# Recognition of a Response Regulator Receiver Protein by a Nanobody

The surface that this nanobody covers on a bacterial response regulator receiver protein centres on an exposed helix. Nonpolar side chains run along the helix, and charged residues lie around its ends and in the neighbouring loops.

Target sequence: MVHVLVVDDDFSIRQVIRFALEDEGYSVDEAPDGEAALAAIDLHHPDVILLDMRMPGMDGWDFVERYREHHGHRAPIIILTASQDPFRGREEIHPENHLAKPFDLDVLLERIAALVERAAGEEG

Starting nanobody: QLQLVESGGGLVQAGGSMRLSCAASGSIDGYFVGWHRQAPGKQRELVAAIKRGRIPYDDSVKGRFTISRDNTKNTVYLQMNSLKVEDTAVYYCARLSRFDDDPHYWGQGTQVTVSS

A model of the two together, with the target as the first chain:
């Protein structure tokens, strides 16, 4: 079962995403901020991370830095951001791993399914 | 601006049914509109929401609760069947943001009490 971590400070948005992912057959953990997300990852490492870049406290880029410091690129991170070009000067982030707000939930689910399908195909 | 008015709550025996209504004073097109609940001493949690055929439900209510929308009345309904004491809560209607960081809009809430 593919495990997804949803990192977003908005509880209603997190729950809508979680319920939709569970309907698609994923298991889901939620974190309201980057600190909680790092703790959750240490307990159960996800296969995909959904990250809202706008959060109080630890911002999304601080989270990405700390995650990569401890875990490298073990799980892909899909970044949810208000910027159409959020990665200027950060070329290592693949364009398919972000969604500009506003976005349709169905587009998010399609993006996750593609990542999961690619990983499954590679395993054979 | 947007007003959400809940109705239909009250007291019901376990195993019974109840229907909540949420009338919106403005556009809900393109938004998830749905229901959260807050039990005594608990956090407010999403129960169900609806947007153009996508209907996320909390697992604890699947098969028992059904959300629907009447566009001619600009109203969202929550049909609650096989009610359990643990369903007791204040139920809030909400129009959730479109993932654009705008705030959510909330109704005043309606009490649902399920007695054994």
């Amino acid at each position: 079962m593919v495990h997804v971590l949803v990192v977003d400070d908005d509880f209603s948005i997190r729950q809508v995403i979680r319920f939709a992912l569970e309907d698609e057959g994923y298991s889901v953990d939620e974190a309201p901020d980057g600190e909680a997300a790092l703790a959750a990852i240490d307990l159960h490492h996800p296969d995909v991370i959904l990250l809202d870049m706008r959060m109080p406290g630890m911002d999304g880029w601080d989270f990405v830095e700390r995650y990569r410091e401890h875990h490298g690129h073990r799980a892909p991170i899909i970044i949810l951001t208000a910027s159409q070009d959020p990665f200027r000067g950060r070329e290592e982030i693949h364009p398919e791993n972000h969604l500009a707000k506003p976005f349709d939930l169905d587009v998010l689910l399609e993006r996750i399914a593609a990542l999961v399908e690619r990983a499954a195909g590679e395993e054979g | 601006q947007l007003q959400l008015v809940e109705s239909g709550g009250g007291l019901v025996q376990a195993g019974g049914s109840m229907r909540l209504s949420c009338a919106a004073s403005g556009s809900i097109d393109g938004y998830f509109v749905g229901w959260h609940r807050q039990a005594p001493g608990k956090q407010r949690e999403l129960v169900a929401a609806i947007k153009r055929g996508r209907i996320p439900y909390d697992d604890s209510v699947k098969g028992r609760f059904t959300i629907s929308r009447d566009n001619t009345k600009n109203t969202v309904y929550l049909q609650m069947n096989s009610l359990k004491v643990e369903d007791t809560a204040v139920y809030y209607c909400a129009r959730l943001s479109r993932f654009d960081d705008d705030p959510h809009y909330w109704g005043q809430g309606t009490q649902v009490t399920v007695s054994s």

All structures and binding effects here are computed estimates that await experimental confirmation. Residues are numbered sequentially along each chain, without an antibody numbering scheme. Each round mutates the best nanobody so far, called the parent sequence, which is replaced only when a variant ranks higher.

## The helix and its flanking loops

Round 1 changes Pro56 to Tyr in CDR2 and Arg98 to Phe in CDR3. Per the model, the pair probably enhances recognition of the target. Proline rests on target Phe19, while tyrosine also covers target Ala20 and Asp23. Arg98 only grazes target Pro102, whereas Phe98 settles against target Ile13, Phe103 and Leu105. Binder Asp100 gains contact with target Lys101, and binder Arg54 loses target Glu24 and Leu105. Greater nonpolar burial plausibly explains the gain, though neither mutation can be credited alone. Both enter the parent sequence.

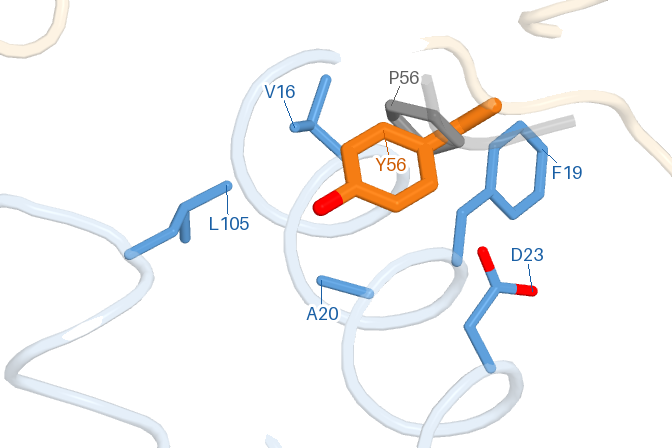
Pro56 to Tyr, with the old side chain gray, the new one orange, and target Val16, Phe19, Ala20, Asp23 and Leu105 blue. Dashes in these pictures mark polar contacts in a single prediction; the description keeps to bonds found in a majority of the models.

Round 2 changes His104 to Asn in CDR3. From what the model says, this likely diminishes binding greatly. Histidine hydrogen-bonds to target Asp10 and lies against target Ile13, but the variant cannot be placed reliably. The smaller amide may be unable to supply both the bond and the packing.

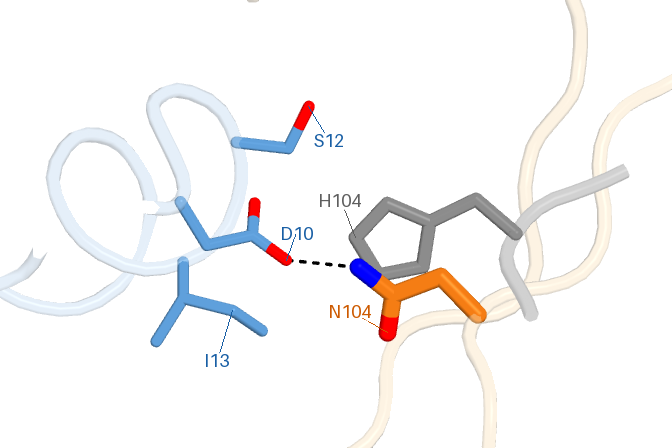
His104 to Asn, beside target Asp10, Ser12 and Ile13.

Round 3 changes Asp100 to Trp in CDR3. Predicted affinity stands below that of the parent sequence. Aspartate sits against target Arg54 and forms a salt bridge with target Lys101. Tryptophan meets target Arg54 and Ala82 but gives up the lysine, and binder Asp101 loses its bridge to target Arg54. Bulk appears a poor exchange for negative charge.

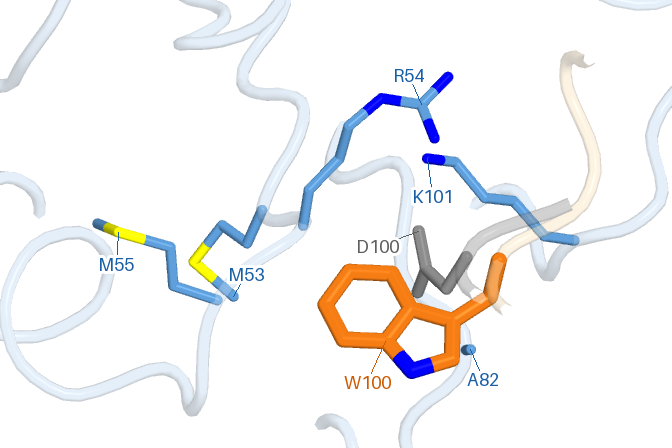
Asp100 to Trp, with target Arg54, Ala82 and Lys101.

## CDR2 against the helix

Round 4 changes Tyr56 to Asp. The model suggests that recognition is severely impaired. Aspartate keeps target Phe19 but no longer covers target Ala20, and it brings a negative charge close to target Asp23. Binder Arg54 picks up the alanine, while binder Asp58 loses a salt bridge to target Arg18. Repulsion and lost aromatic packing are the likely costs.

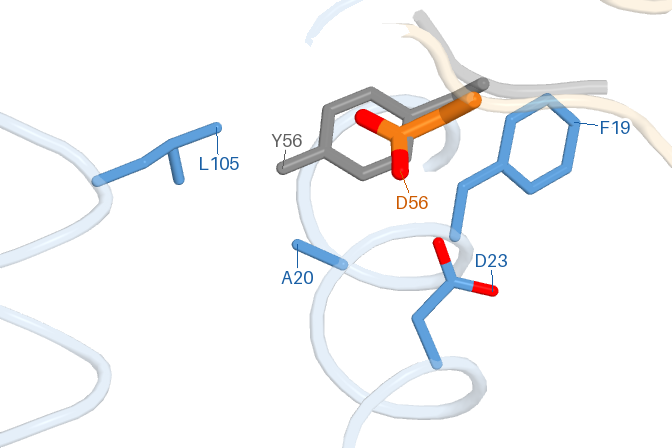
Tyr56 to Asp, facing target Phe19, Ala20 and Asp23.

Round 5 changes Tyr56 to Trp. Computed binding falls steeply. Tyrosine's contacts with target Phe19, Ala20 and Asp23 give way to a complex with no dependable geometry. Aromatic character alone seems insufficient, perhaps because the indole is too broad.

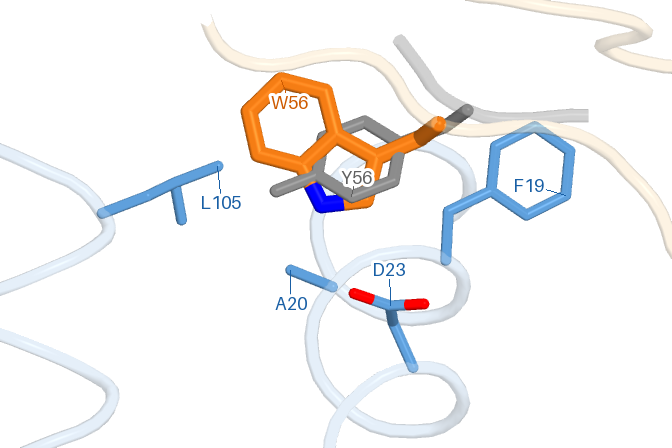
Tyr56 to Trp, near target Phe19, Ala20, Asp23 and Leu105.

## The nonpolar centre

Round 6 changes Phe98 to Trp and Asp101 to Ser, both in CDR3. Modelled affinity stands below the parent's. Tryptophan keeps target Ile13 and Phe103 and adds target Ile17 and Pro102, but leaves target Leu105. Serine drops the salt bridge to target Arg54, and binder Asp100 stops packing against target Lys101. Either mutation could carry the cost.

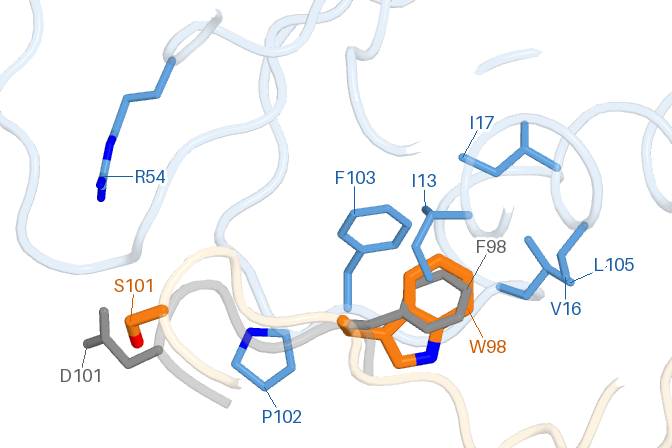
Phe98 to Trp and Asp101 to Ser, with target Ile13, Ile17, Arg54, Pro102, Phe103 and Leu105.

Round 7 changes Phe98 to Tyr. Per the model, this probably impairs recognition severely. The parent's ring lies among target Ile13, Phe103 and Leu105, whereas the variant finds no convincing placement. The only addition is a hydroxyl, which would presumably shed water without finding a polar partner there.

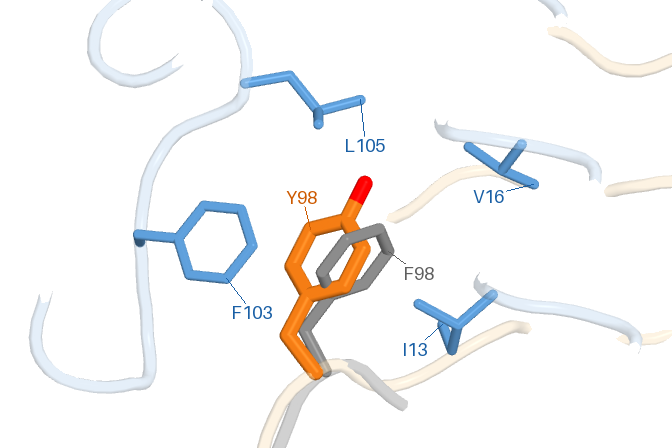
Phe98 to Tyr, among target Ile13, Val16, Phe103 and Leu105.

Round 8 changes Phe32 to Ile in CDR1 and Leu96 to Asn in CDR3. Binding is expected to weaken greatly. Isoleucine retains target Val16 and Leu105 and adds target Phe19 and Ala20, while asparagine loses leucine's hold on target Ser12. The nanobody shifts, bringing framework Gln43 onto target Phe11 and framework Arg44 onto target Asp10 and Ser12. Meanwhile binder His36, Leu46 and Arg54 lose their links to target Ser12, Phe19 and Asp106, respectively. The new contacts apparently fail to repay the displacement.

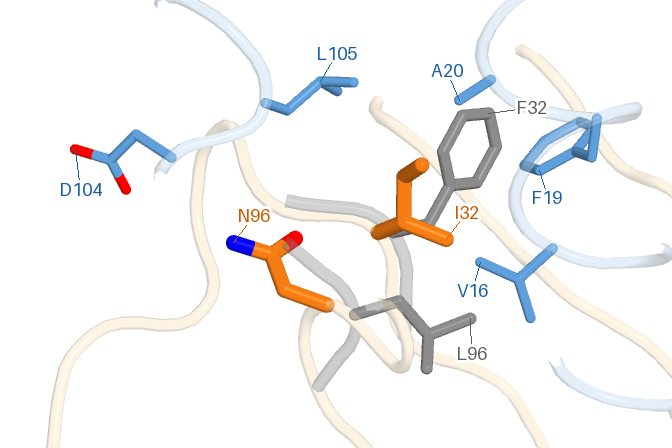
Phe32 to Ile and Leu96 to Asn, with the old binder laid onto the new pose beside target Val16, Phe19, Ala20 and Leu105.

## CDR3 between the nonpolar centre and the basic rim

Round 9 changes Phe99 to Val and Asp100 to Gly. Predicted affinity stands far below that of the parent sequence. The nanobody adopts a different pose, with valine on target Ile13 where phenylalanine lay on target Pro102. Glycine keeps no steady contact, so the bridge to target Lys101 disappears. Lost charge and a looser loop may both contribute.

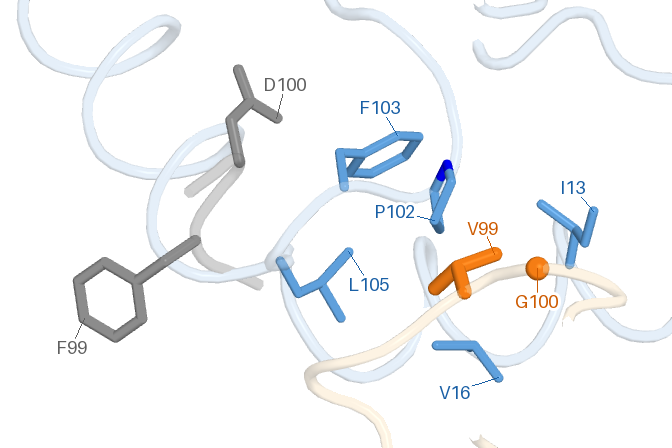
Phe99 to Val and Asp100 to Gly, with the old binder laid onto the new pose near target Ile13, Pro102 and Phe103.

Round 10 changes Ser97 to Leu and Asp100 to Arg. The model indicates much poorer recognition. In the parent, serine brushes target Ile13 and aspartate pairs with target Lys101; the variant has no trustworthy pose. Arginine would plausibly be repelled by target Arg54 and Lys101, although leucine's share is unknown.

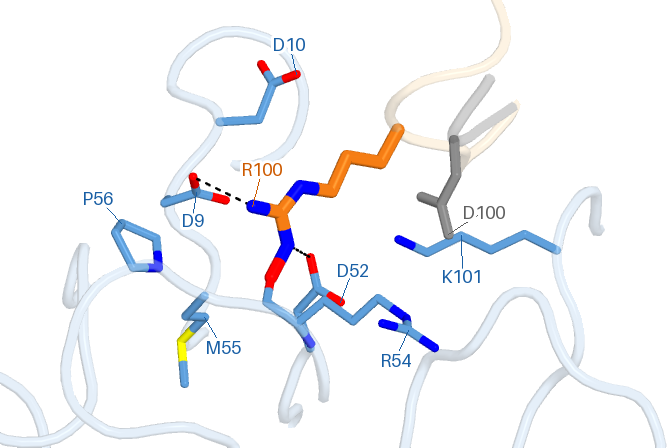
Asp100 to Arg, with target Asp10, Asp52, Arg54 and Lys101.

Round 11 changes Phe98 to Leu. From what the model says, this likely diminishes binding sharply. Without the ring against target Ile13, Phe103 and Leu105, no reliable complex emerges. Together with the tyrosine and tryptophan variants, this suggests that the site selects for shape as well as hydrophobicity.

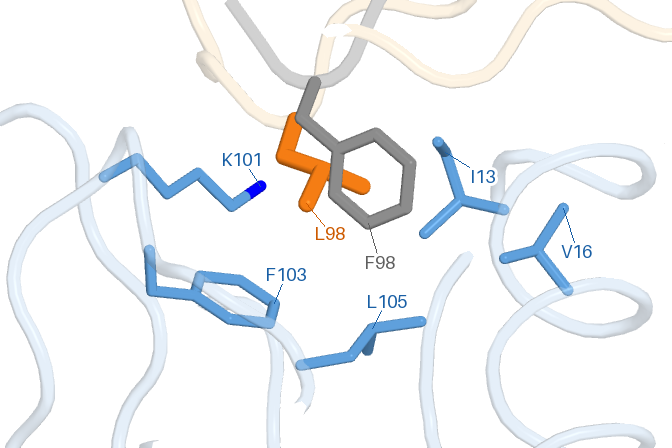
Phe98 to Leu, beside target Ile13, Val16, Phe103 and Leu105.

Round 12 changes Phe32 to Trp and Asp100 to Tyr. Computed affinity lies far below the parent's. Tryptophan meets target Val16 and Leu105, as phenylalanine does. Tyrosine hydrogen-bonds to target Asp52 and the target Leu80 backbone, and lies against target Arg54, Thr81, Ala82 and Lys101. These ample contacts do not explain the decline, which may reflect the missing salt bridge or crowding at binder position 32.

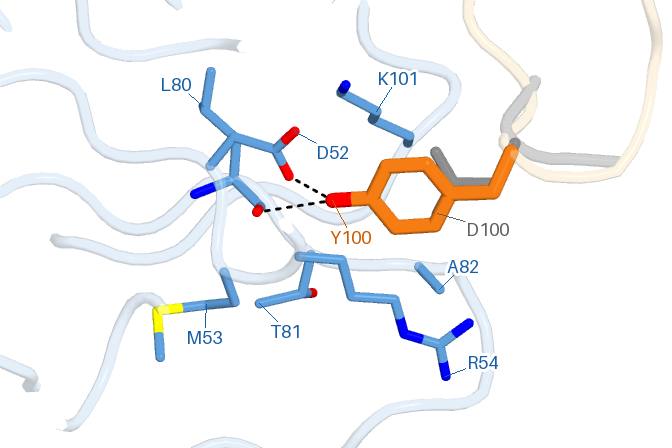
Asp100 to Tyr, among target Asp52, Arg54, Leu80, Thr81, Ala82 and Lys101.

Round 13 changes Asp100 to Asn. Per the model, recognition probably suffers. The amide only skims target Arg54, Ala82 and Lys101, losing the lysine salt bridge, and binder Asp101 no longer pairs with target Arg54. Because asparagine nearly matches aspartate in size, this is the clearest sign that charge matters here.

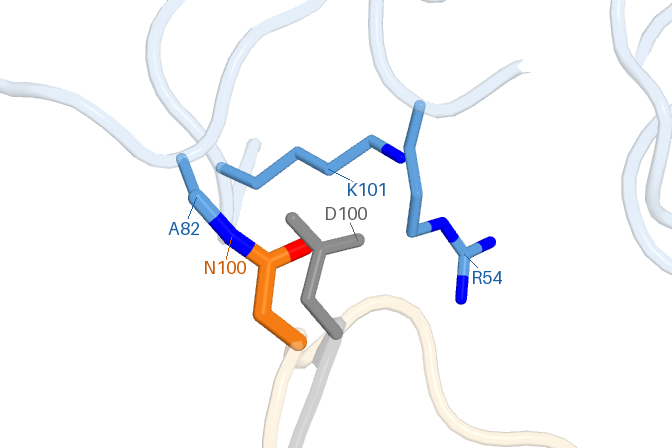
Asp100 to Asn, near target Arg54, Ala82 and Lys101.

Round 14 changes Ser97 to Phe. Predicted binding diminishes. Either side chain makes only glancing contact with target Ile13. However, binder Phe99 now leans on target Lys101, while binder Asp100 loses both that lysine and target Arg54. The ring seems to act indirectly, by rearranging CDR3.

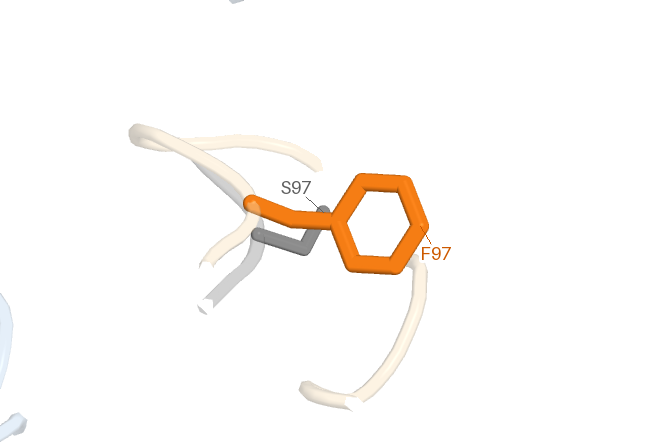
Ser97 to Phe, with no target residue close enough to be drawn.

## The margins of CDR2 and CDR3

Round 15 changes Ala49 to Tyr in CDR2 and Phe99 to Met in CDR3. Expected affinity stands far below that of the parent sequence. In the parent, alanine just reaches target Val16 and phenylalanine rests on target Pro102; the variant cannot be positioned with confidence. Tyrosine may lack room, but its effect is not isolated.

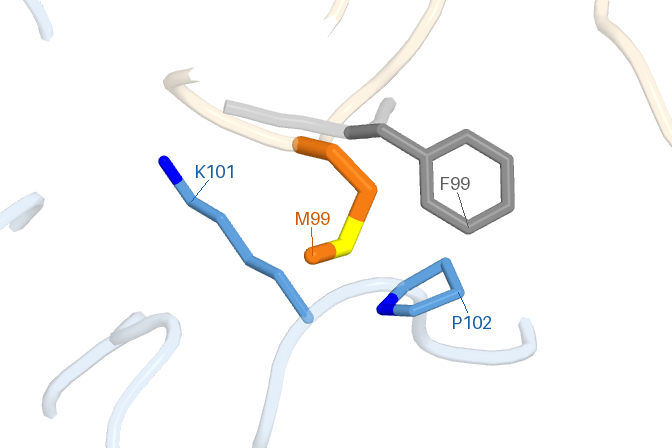
Phe99 to Met, beside target Lys101 and Pro102.

Round 16 changes Phe99 to Arg. Per the model, this probably enhances recognition. Arginine lies on target Pro102 as phenylalanine does, so the contacts offer no clear reason. Binder Asp101 loses its bridge to target Arg54, suggesting that this pairing is dispensable. Arg99 joins the parent sequence.

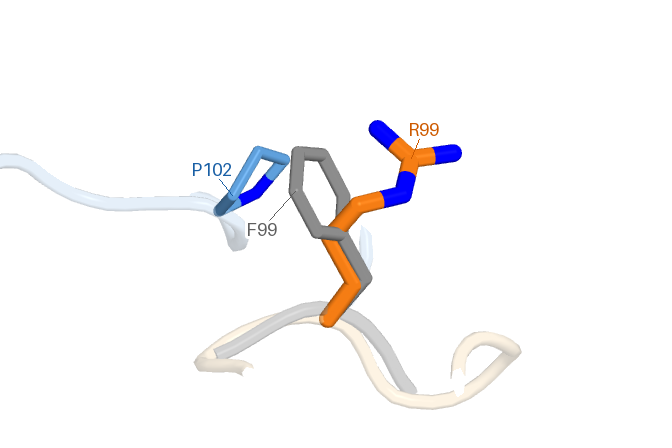
Phe99 to Arg, next to target Pro102.

Round 17 changes Ile55 to Arg in CDR2 and Arg99 to Asp. From what the model says, the pair likely enhances binding. Binder position 55 scarcely meets target Asp23 before or after, and aspartate has less contact with target Pro102 than arginine does. The contacts leave the gain unexplained, and neither mutation is tested alone. Both are kept.

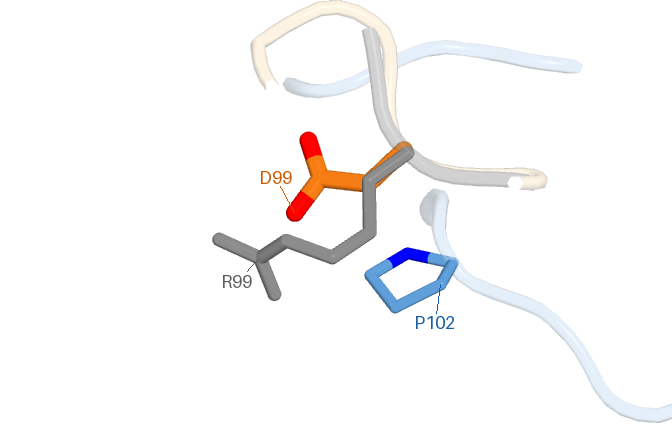
Arg99 to Asp, next to target Pro102.

## The interface as a whole

The best-ranked variant carries Arg55, Tyr56, Phe98 and Asp99. Its predicted binding is far better than that of the starting nanobody, and its interface is modelled with confidence.

Final nanobody: QLQLVESGGGLVQAGGSMRLSCAASGSIDGYFVGWHRQAPGKQRELVAAIKRGRRYYDDSVKGRFTISRDNTKNTVYLQMNSLKVEDTAVYYCARLSFDDDDPHYWGQGTQVTVSS

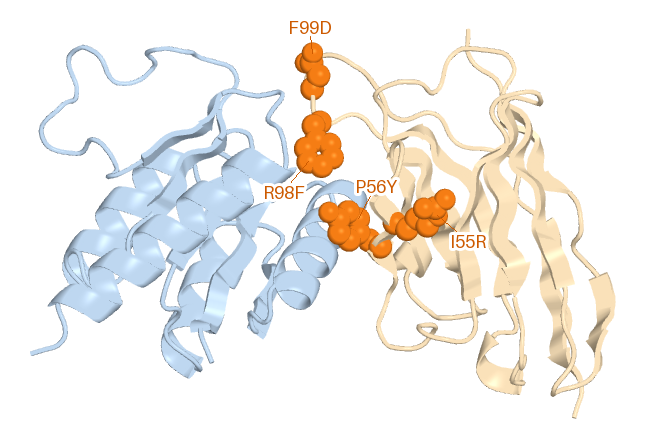
The whole final complex, with the target pale blue, the binder pale orange and side chains that differ from the start as orange spheres.

The predictions favor closely fitted aromatic rings at the centre: binder Phe98 against target Ile13, Val16, Phe103 and Leu105, and binder Tyr56 across target Phe19, Ala20 and Asp23. Binder Phe32, Leu46 and Leu96 extend the packing along the helix. Around this centre, they favor histidine at binder position 104, bonded to target Asp10, and aspartate at binder position 100, which in the final complex pairs with target Arg54 and Lys101. Binder position 99 accommodates either charge in the backgrounds tried.

On the binder, the predictions disfavor a hydroxyl or an aliphatic leucine at 98, an acid or a larger ring at 56, loss of negative charge at 100, and bulk at 97. Additional contacts bring no expected benefit in these variants when they come with a shifted pose or cost the salt bridge to target Lys101.